Editing a nanobody against 5-formyltetrahydrofolate cyclo-ligase

Our target was 5-formyltetrahydrofolate cyclo-ligase from Rhodoluna: MVHDGKISAMDELGVAGQKQLLRAALKAKRLAREYNPEEASNLNIHLAELCLANGVSRIACYLAFGTEPDTELFIDWALDNHIEVLLPVSSRDGTLDWVAFDGTTQEGIFGFPEASGVTVEPNNLDLVVVPALAVDQFGMRLGKGKGFYDRALPKFNPLPPVVAVIFDEELLDSIPSESHDHPIDAAITPSGIKHFTQRLK

The starting binder was this nanobody, numbered sequentially along its chain: QVQLVESGGGLVQPGGSLRLSCAASGFNFKDSDLIWVRQAPGKGPEWIAYIAHNGIANRDDSTKGRFTISRDNAKNTLYLQMTSLKPEDTALYYCARVVLRKEFKLYRGPGTQVTVSS

The predicted pose of the binder on its target:
């Protein structure tokens, strides 16, 4: 069926171009998805199990926006289980502040709901839950392309285990890369947990 | 045999319009995602617009909304409507089939030349 006697356009785009195209394709597929509450429930179950198995008490997470996999059930579970949850708040200078989430939201500077709470330093975290469009079998993460988490992660000194939340079909065989940086520690999908390192049980 | 054949290029004056076509055969067109890419002389390829099998389209902001991607599943044909053309739009334009399962792959046609000049 597929003929590849021609030079692949992937090789011609370079790594940056390949990533940009892959993001466009993944965003388009997400726009076609219908909301599935069973997926949200399963994501909560897997994230909660991970937290319990690793004895976490202080985490960074994010409020799902737009077409992202839903993290709301997990965040509610974490608060109910006395886990401190840090959530990002955007600043006009393009950086992220972190708040200790108190369970309430307020209108953010871009007109979307953002977490309310006390601004805190994002240190001494047991786990960081990050958004992603895809993760590959080597633990390489593809973000939305704005670099927020690439810039934020080094500030979590020391860097705790990092987990990305994606849909099942977004766990790919490989993602374009120019080098093999350190993988994230696990990916969470509605179907389960894929571990890439030994930092998490 | 899988084929993608572009047409509709040519010489056009600045401010003009062109409609590029990409005729597809040898694969399930209606269930495939498709993309337009351009490559100017001496530069790397630049993706222009993407259309999913369900008709949802996404385009790069670099064209400022001047280019519109569409598909006709009955004719197995992908289109790129180009308006307000500028000299910097001069490039080889090709369509490609996007395969995104466990691997991300792109299969292209030979392209059609667009030249925007006085």
């Amino acid at each position: 069926m597929v003929h590849d006697g021609k030079i692949s356009a992937m090789d011609e785009l370079g790594v940056a171009g390949q990533k940009q195209l892959l993001r466009a394709a993944l965003k388009a597929k997400r726009l076609a998805r219908e909301y599935n509450p069973e997926e949200a429930s399963n994501l909560n179950i897997h994230l909660a199990e991970l937290c319990l198995a690793n004895g976490v008490s202080r985490i960074a997470c994010y409020l799902a926006f737009g077409t992202e996999p839903d993290t709301e059930l997990f965040i509610d579970w974490a608060l109910d289980n006395h886990i401190e949850v840090l959530l990002p708040v955007s600043s006009r200078d393009g950086t992220l502040d972190w708040v200790a989430f108190d369970g309430t939201t307020q209108e953010g500077i871009f007109g979307f709901p953002e977490a309310s709470g006390v601004t805190v330093e994002p240190n001494n975290l047991d786990l960081v839950v990050v958004p992603a469009l895809a993760v590959d079998q080597f633990g390489m993460r593809l973000g939305k392309g704005k670099g927020f988490y690439d810039r934020a992660l080094p500030k979590f000194n020391p860097l705790p285990p990092v987990v990305a939340v994606i849909f099942d079909e977004e766990l790919l065989d490989s993602i374009p890369s120019e080098s093999h940086d350190h993988p994230i520690d696990a990916a969470i999908t509605p179907s389960g947990i894929k571990h890439f390192t030994q930092r998490l049980k | 045999q899988v084929q993608l054949v572009e047409s509709g290029g040519g010489l056009v004056q600045p401010g003009g319009s062109l409609r590029l076509s990409c005729a597809a055969s040898g694969f399930n067109f209606k269930d495939s995602d498709l993309i337009w890419v351009r490559q100017a002389p001496g530069k790397g390829p630049e993706w222009i617009a993407y259309i999913a099998h369900n008709g949802i389209a996404n385009r790069d902001d670099s064209t400022k909304g001047r280019f519109t991607i569409s598909r006709d599943n009955a004719k197995n044909t992908l289109y790129l409507q180009m308006t307000s053309l500028k000299p910097e739009d001069t490039a080889l334009y090709y369509c490609a089939r996007v395969v995104l399962r466990k691997e991300f792959k792109l299969y292209r046609g030979p392209g059609t030349q667009v030249t925007v000049s006085s």

Every structure and binding outcome here came from prediction, and nothing was measured.

The first step changed the binder's aspartate 33 to lysine and lysine 102 to alanine. Asp33, in CDR1, had formed a salt bridge with the target's Lys29, while Lys102, in CDR3, had hydrogen-bonded to the target's backbone at Leu171 and Asp173. With these edits, the binder was predicted to bind far less avidly. No reliable pose emerged. Placing a positive charge opposite Lys29 was a plausible cause, though either edit could have contributed.

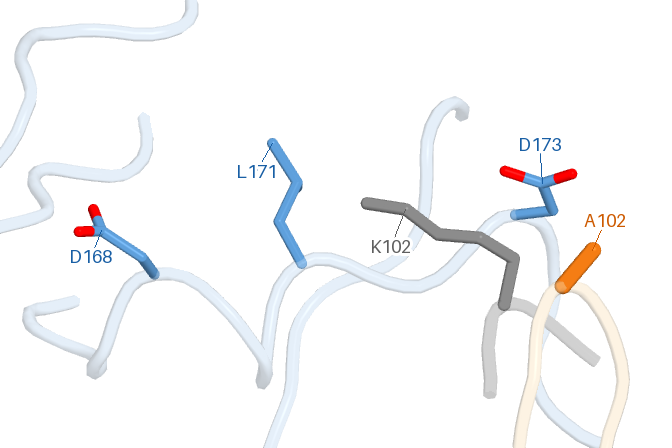
Lysine 102 to alanine near the target's Asp168, Leu171 and Asp173, with the old side chain gray, the new one orange and target residues blue. Here and below, any dashes link polar atoms that lie close in one sampled model; the text goes by what most predictions agree on, which may be fewer bonds.

Step two, again from the starting design, changed phenylalanine 104 to asparagine and leucine 106 to methionine. Between them, these CDR3 residues had covered the target's Ala9, Met10, Leu21 and Leu22. When the binder carried both edits, its predicted affinity fell steeply. It could no longer be placed on the target with confidence. I suspect that a small polar amide was a poor substitute for a ring on so greasy a patch, but the methionine was not tested separately.

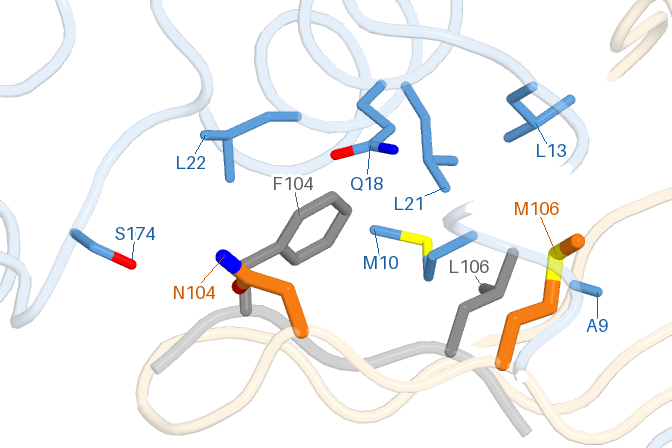
Phenylalanine 104 to asparagine and leucine 106 to methionine, with target residues including Met10, Leu21 and Leu22.

Step three changed leucine 34 to methionine, at a CDR1 position with no lasting target contact. This edit was computed to be neutral for binding and was not kept. Methionine made no lasting contact either, so one hydrophobic side chain apparently just stood in for another.

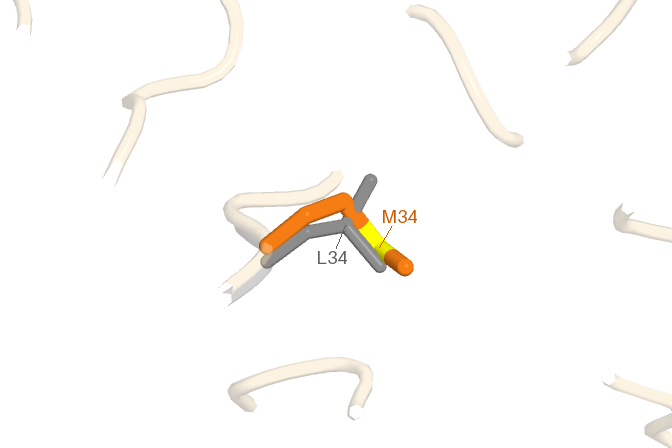
Leucine 34 to methionine, with no target residue near enough to draw.

Step four changed asparagine 28 to threonine in CDR1 and tyrosine 107 to tryptophan in CDR3. The asparagine had no regular partner on the target, and the tyrosine had rested against the target's Asp4. The binder bearing these edits was modelled to engage about as tightly as the best design so far. Neither new residue held a steady contact, which suggested that the touch on Asp4 mattered little.

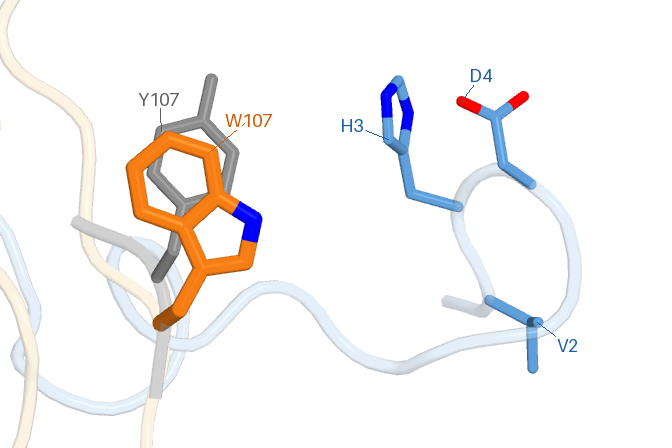
Tyrosine 107 to tryptophan near the target's Val2, His3 and Asp4.

Step five changed lysine 102 to asparagine and leucine 106 to valine. The lysine had bonded to the target's Leu171 and Asp173, and the leucine had lain against its Ala9, Met10 and Leu21, with a backbone hydrogen bond to Ser8. What followed for predicted binding was no net effect, and the starting design stayed. Asn102 lost the Leu171 bond but kept the one to Asp173, which ran between backbones. Val106 kept the same packing and bonded to the backbone of Ala9 instead of to Ser8. Both edits may have been harmless, or their effects may have cancelled.

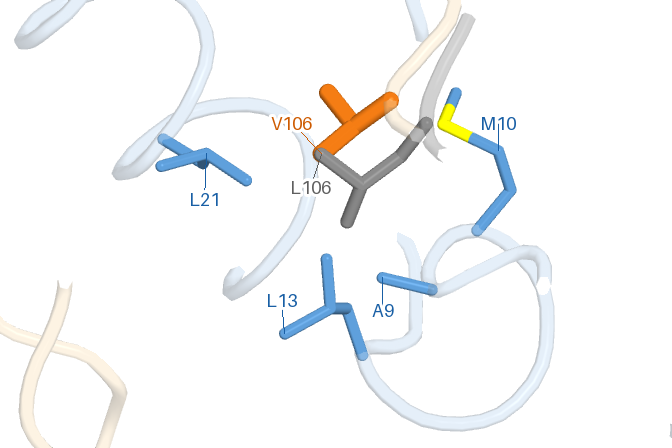
Leucine 106 to valine among the target's Ala9, Met10, Leu13 and Leu21.

Step six changed isoleucine 56 to phenylalanine in CDR2, where the isoleucine had touched Leu31 and Ala32 on a target helix. With this edit, the binder was expected to bind much as before. The ring met the same two residues, so the added bulk seemed to buy nothing.

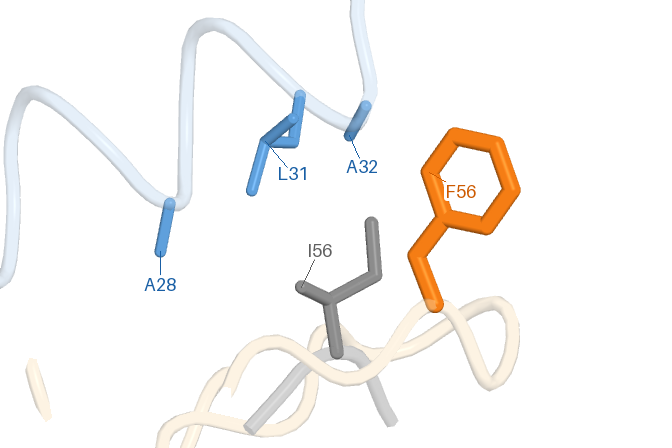
Isoleucine 56 to phenylalanine beside the target's Ala28, Leu31 and Ala32.

Step seven changed alanine 52 to valine, also in CDR2. The alanine had only grazed the target's Ala28. Once the binder carried valine, its predicted affinity rose sharply, and this became the best design so far. Val52 settled against the target's Ala28 and Ala32. Elsewhere, the binder's Asn58 gained contact with Ala28, Arg108 packed against the target's Glu12, and Trp47 made a backbone hydrogen bond to its Gln20. Alanines leave a low spot on a helix surface, and valine's two extra methyl groups probably filled it.

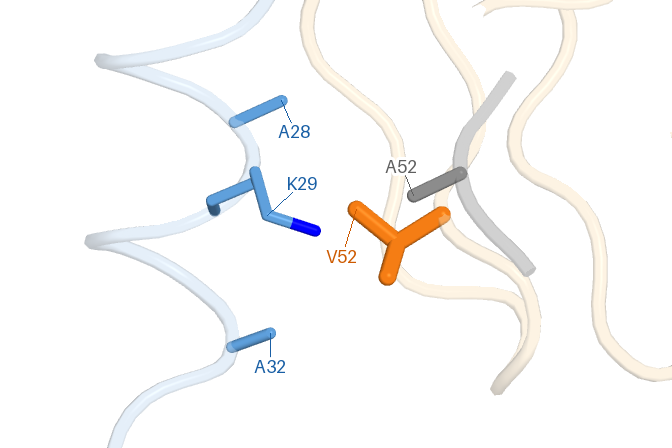
Alanine 52 to valine facing the target's Ala28, Lys29 and Ala32.

Step eight, building on that design, changed aspartate 33 to asparagine, at the salt bridge to the target's Lys29. This edit was predicted to be strongly unfavorable for binding. Asn33 held no steady contact, and the recent gains at the binder's Trp47 and Asn58 disappeared. Because asparagine has nearly the shape of aspartate, the result pointed to the negative charge as the useful feature.

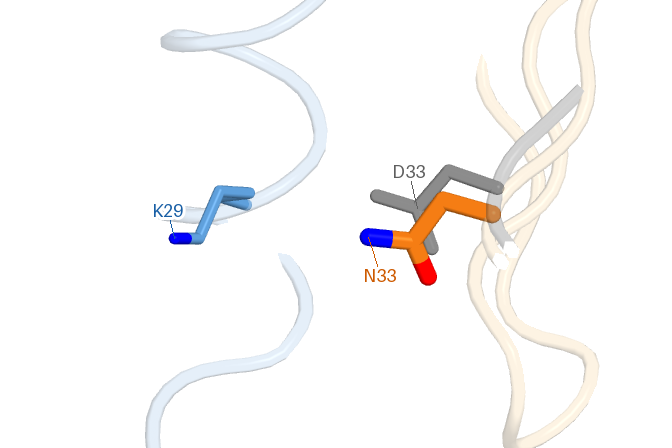
Aspartate 33 to asparagine opposite the target's Lys29.

Step nine changed tyrosine 50 to leucine in CDR2 and valine 98 to tyrosine in CDR3. Tyr50 had lain across the target's Ala25 and Ala28, while Val98 had just brushed Ala25. The resulting binder was modelled to engage far less tightly than the best design so far. Leu50 touched the target's Ala24 and Ala28, and Tyr98 reached Ala25, but the Asp33 salt bridge broke and Val52 left the target's Ala32. Redistributing bulk may have shifted the binder along the helix.

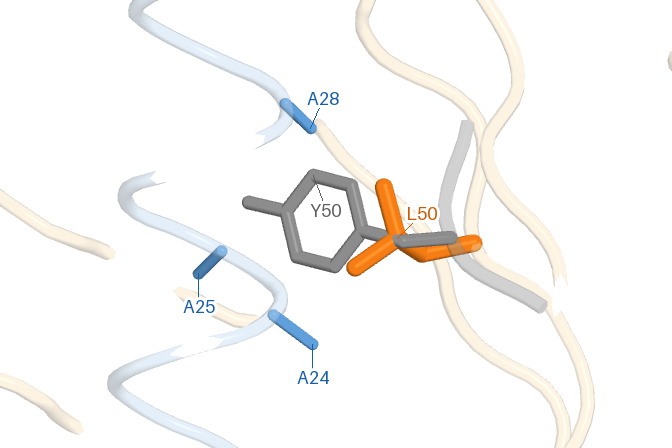
Tyrosine 50 to leucine over the target's Ala24, Ala25 and Ala28.

Step ten changed leucine 100 to isoleucine and phenylalanine 104 to leucine, both in CDR3. Leu100 had contacted the target's Leu22, Leu26 and Leu172, and Phe104 its Met10, Gln18, Leu21 and Leu22. What followed was a large predicted impairment. Ile100 picked up the target's Lys29 but lost Leu26 and Leu172, while Leu104 lost Gln18. Both replacements were hydrophobic, so shape and reach probably mattered at one or both sites.

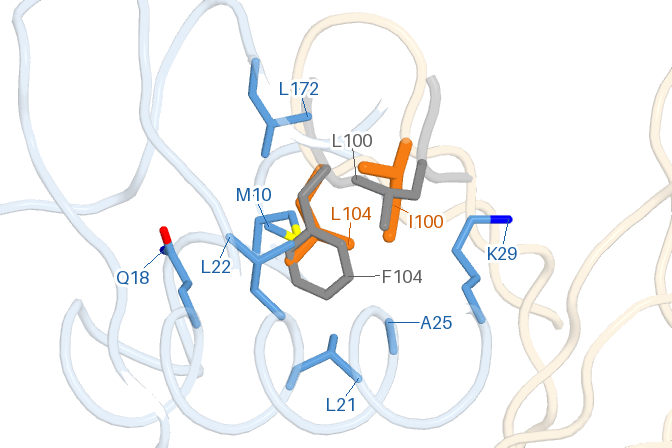
Leucine 100 to isoleucine and phenylalanine 104 to leucine, with target residues including Gln18, Leu22, Lys29 and Leu172.

Step eleven changed isoleucine 56 to valine and leucine 106 to valine. In this design, Ile56 had touched the target's Leu31 and Ala32, and Leu106 its Ala9 and Leu21. With the two valines, the binder was predicted to bind more avidly, and both were carried forward. Val56 kept the same partners. Val106 added the target's Met10 and Leu13, plus a backbone-to-backbone hydrogen bond with Ala9. A shorter side chain may have let CDR3 sit closer. Still, neither edit was isolated, and Val106 had brought no net gain in different company at step five.

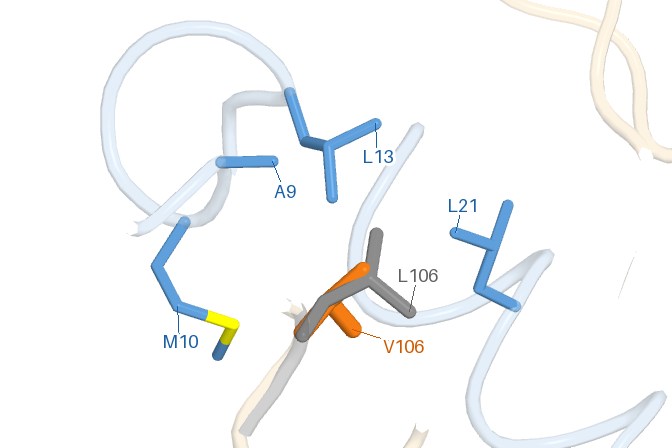
Leucine 106 to valine beside the target's Ala9, Met10, Leu13 and Leu21.

Step twelve changed lysine 105 to glutamate, at a CDR3 position that had only skimmed the target's Met10. When the binder carried this edit, its computed affinity held roughly steady, so the lysine stayed. Glu105 formed a hydrogen bond to the target's Ser8, but that bond may simply have replaced one with water.

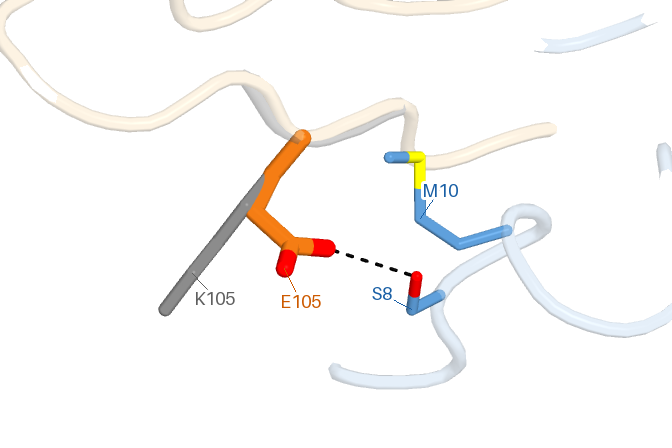
Lysine 105 to glutamate near the target's Ser8 and Met10.

Step thirteen changed the same lysine 105 to asparagine, again at the edge of the target's Met10. This edit was predicted to be neutral for binding. The contact remained marginal. With positive, negative and uncharged side chains faring alike, the position seemed to contribute little.

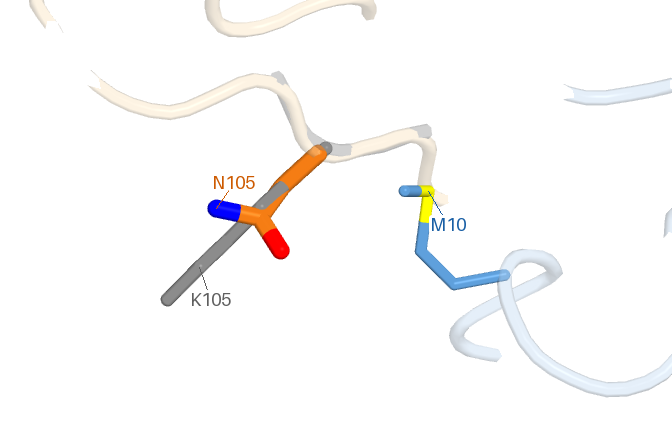
Lysine 105 to asparagine near the target's Met10.

Step fourteen changed alanine 57 to isoleucine in CDR2 and arginine 101 to threonine in CDR3. The alanine had lightly touched the target's Leu31, and the arginine its Glu169 and Leu172. The binder bearing both edits was modelled to engage more tightly than the best design so far, and took its place. Both new side chains stayed at the fringe, although the binder's Asn58 gained a hydrogen bond to the backbone of the target's Ala24. The edited residues' own contacts did not explain the gain.

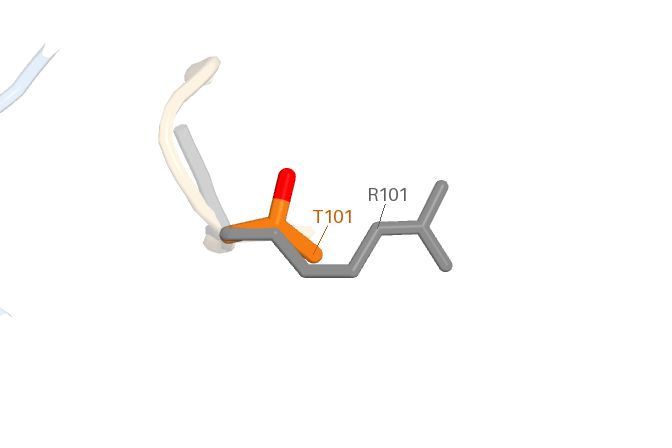
Arginine 101 to threonine, with no target residue close enough to show.

Step fifteen changed leucine 100 to phenylalanine. By then, the leucine sat against the target's Leu22, Leu26 and Lys29. The predicted consequence for binding was impairment. The ring kept those partners and added Ala25 and Leu172, but the binder's Phe104 lost the target's Met10 and Gln18. The larger residue may have won its contacts at the expense of the rest of the loop.

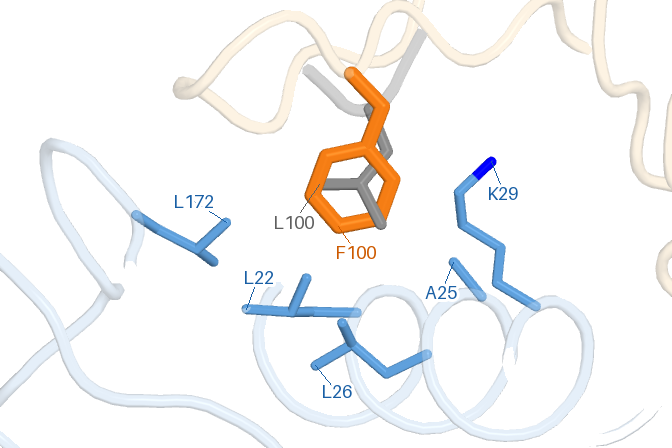
Leucine 100 to phenylalanine among the target's Leu22, Ala25, Leu26, Lys29 and Leu172.

Step sixteen changed aspartate 33 to lysine and isoleucine 57 to histidine. In this design, they had made only glancing contact with the target's Lys29 and Leu31, respectively. With these edits, the binder was expected to bind far less avidly. No dependable pose was found. As in the first step, repulsion from Lys29 was a reasonable explanation, though again a second edit clouded it.

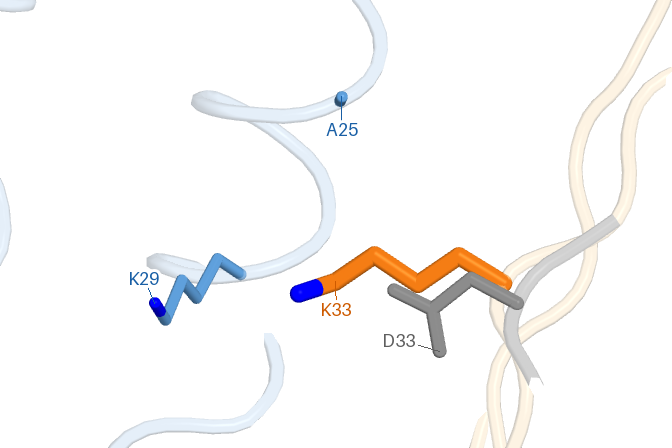
Aspartate 33 to lysine near the target's Ala25 and Lys29.

Step seventeen changed valine 52 to isoleucine and valine 56 to tryptophan. Val52 had rested on the target's Ala28 and Ala32, and Val56 on its Leu31 and Ala32. When the binder carried this pair, its predicted affinity fell. Trp56 kept both partners, but Ile52 lost Ala32, and the framework residues Val37 and Pro45 lost contacts with the target's Leu21 and Gln20. Together, the larger side chains may have propped the binder away from the helix.

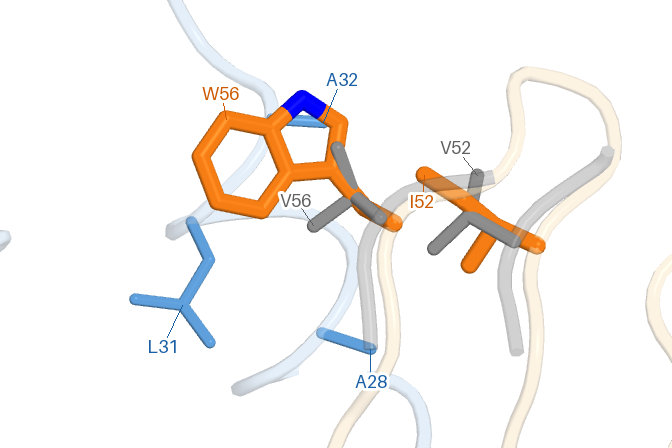
Valine 52 to isoleucine and valine 56 to tryptophan beside the target's Ala28, Leu31 and Ala32.

Step eighteen changed valine 52 to glycine and tyrosine 107 to phenylalanine. The valine had spanned the target's Ala28 and Ala32, and the tyrosine had by then moved onto its Ile7 and Ser8. The pair was computed to be strongly unfavorable for binding. Gly52 made no lasting contact, Phe107 kept only Ile7, and the binder's Trp47 and Asn58 lost their hydrogen bonds to the target. Emptying the space that valine had filled was a likely cause, given step seven, though the missing tyrosine hydroxyl could also have mattered.

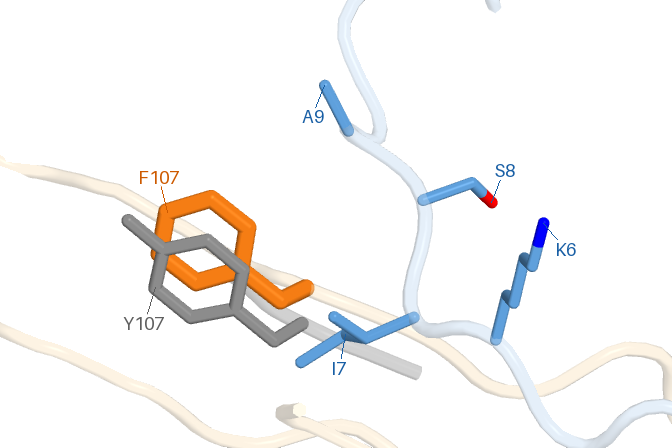
Tyrosine 107 to phenylalanine along the target's Lys6, Ile7, Ser8 and Ala9.

The best design overall was therefore the one from step fourteen. It carried alanine 52 to valine, isoleucine 56 to valine, alanine 57 to isoleucine, arginine 101 to threonine and leucine 106 to valine. Its interface was confidently modelled, and it was predicted to bind far better than the starting design.

Its sequence was: QVQLVESGGGLVQPGGSLRLSCAASGFNFKDSDLIWVRQAPGKGPEWIAYIVHNGVINRDDSTKGRFTISRDNAKNTLYLQMTSLKPEDTALYYCARVVLTKEFKVYRGPGTQVTVSS

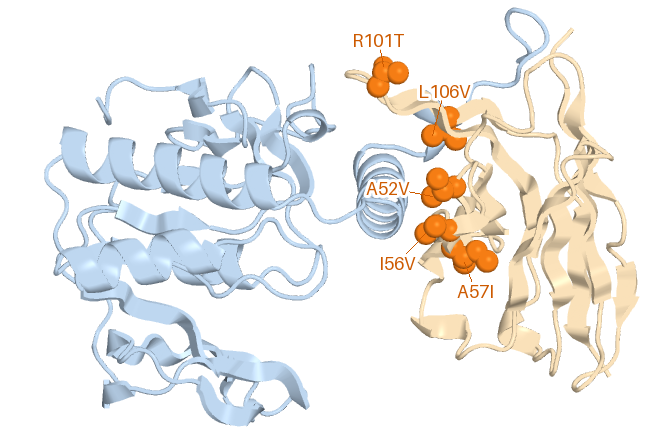
The whole final complex, with the target pale blue, the binder pale orange and the side chains that differ from the start as orange spheres.

So what did this target want from a binder? The predictions favored closely fitted hydrophobic side chains along its helix from Gln20 to Ala32. The clearest case was valine at binder position 52, flanked by Tyr50 and a hydrophobic residue at the more tolerant position 56, with hydrogen bonds from Trp47 and Asn58. In CDR3, they favored leucine at 100, phenylalanine at 104 and a compact aliphatic residue at 106, along with a backbone bond from 102 to the target's Asp173. They also favored a negative charge at 33, near the target's Lys29, while the binder's unedited Arg108 kept a salt bridge to the target's Glu12.

Binder positions 28, 34 and 105 tolerated what was tried. The predictions argued against removing or reversing the charge at 33, and against designs that stripped the side chain from 52, enlarged 52 and 56 together, moved aromatic bulk from 50 to 98, put a ring at 100 or gave up the ring at 104.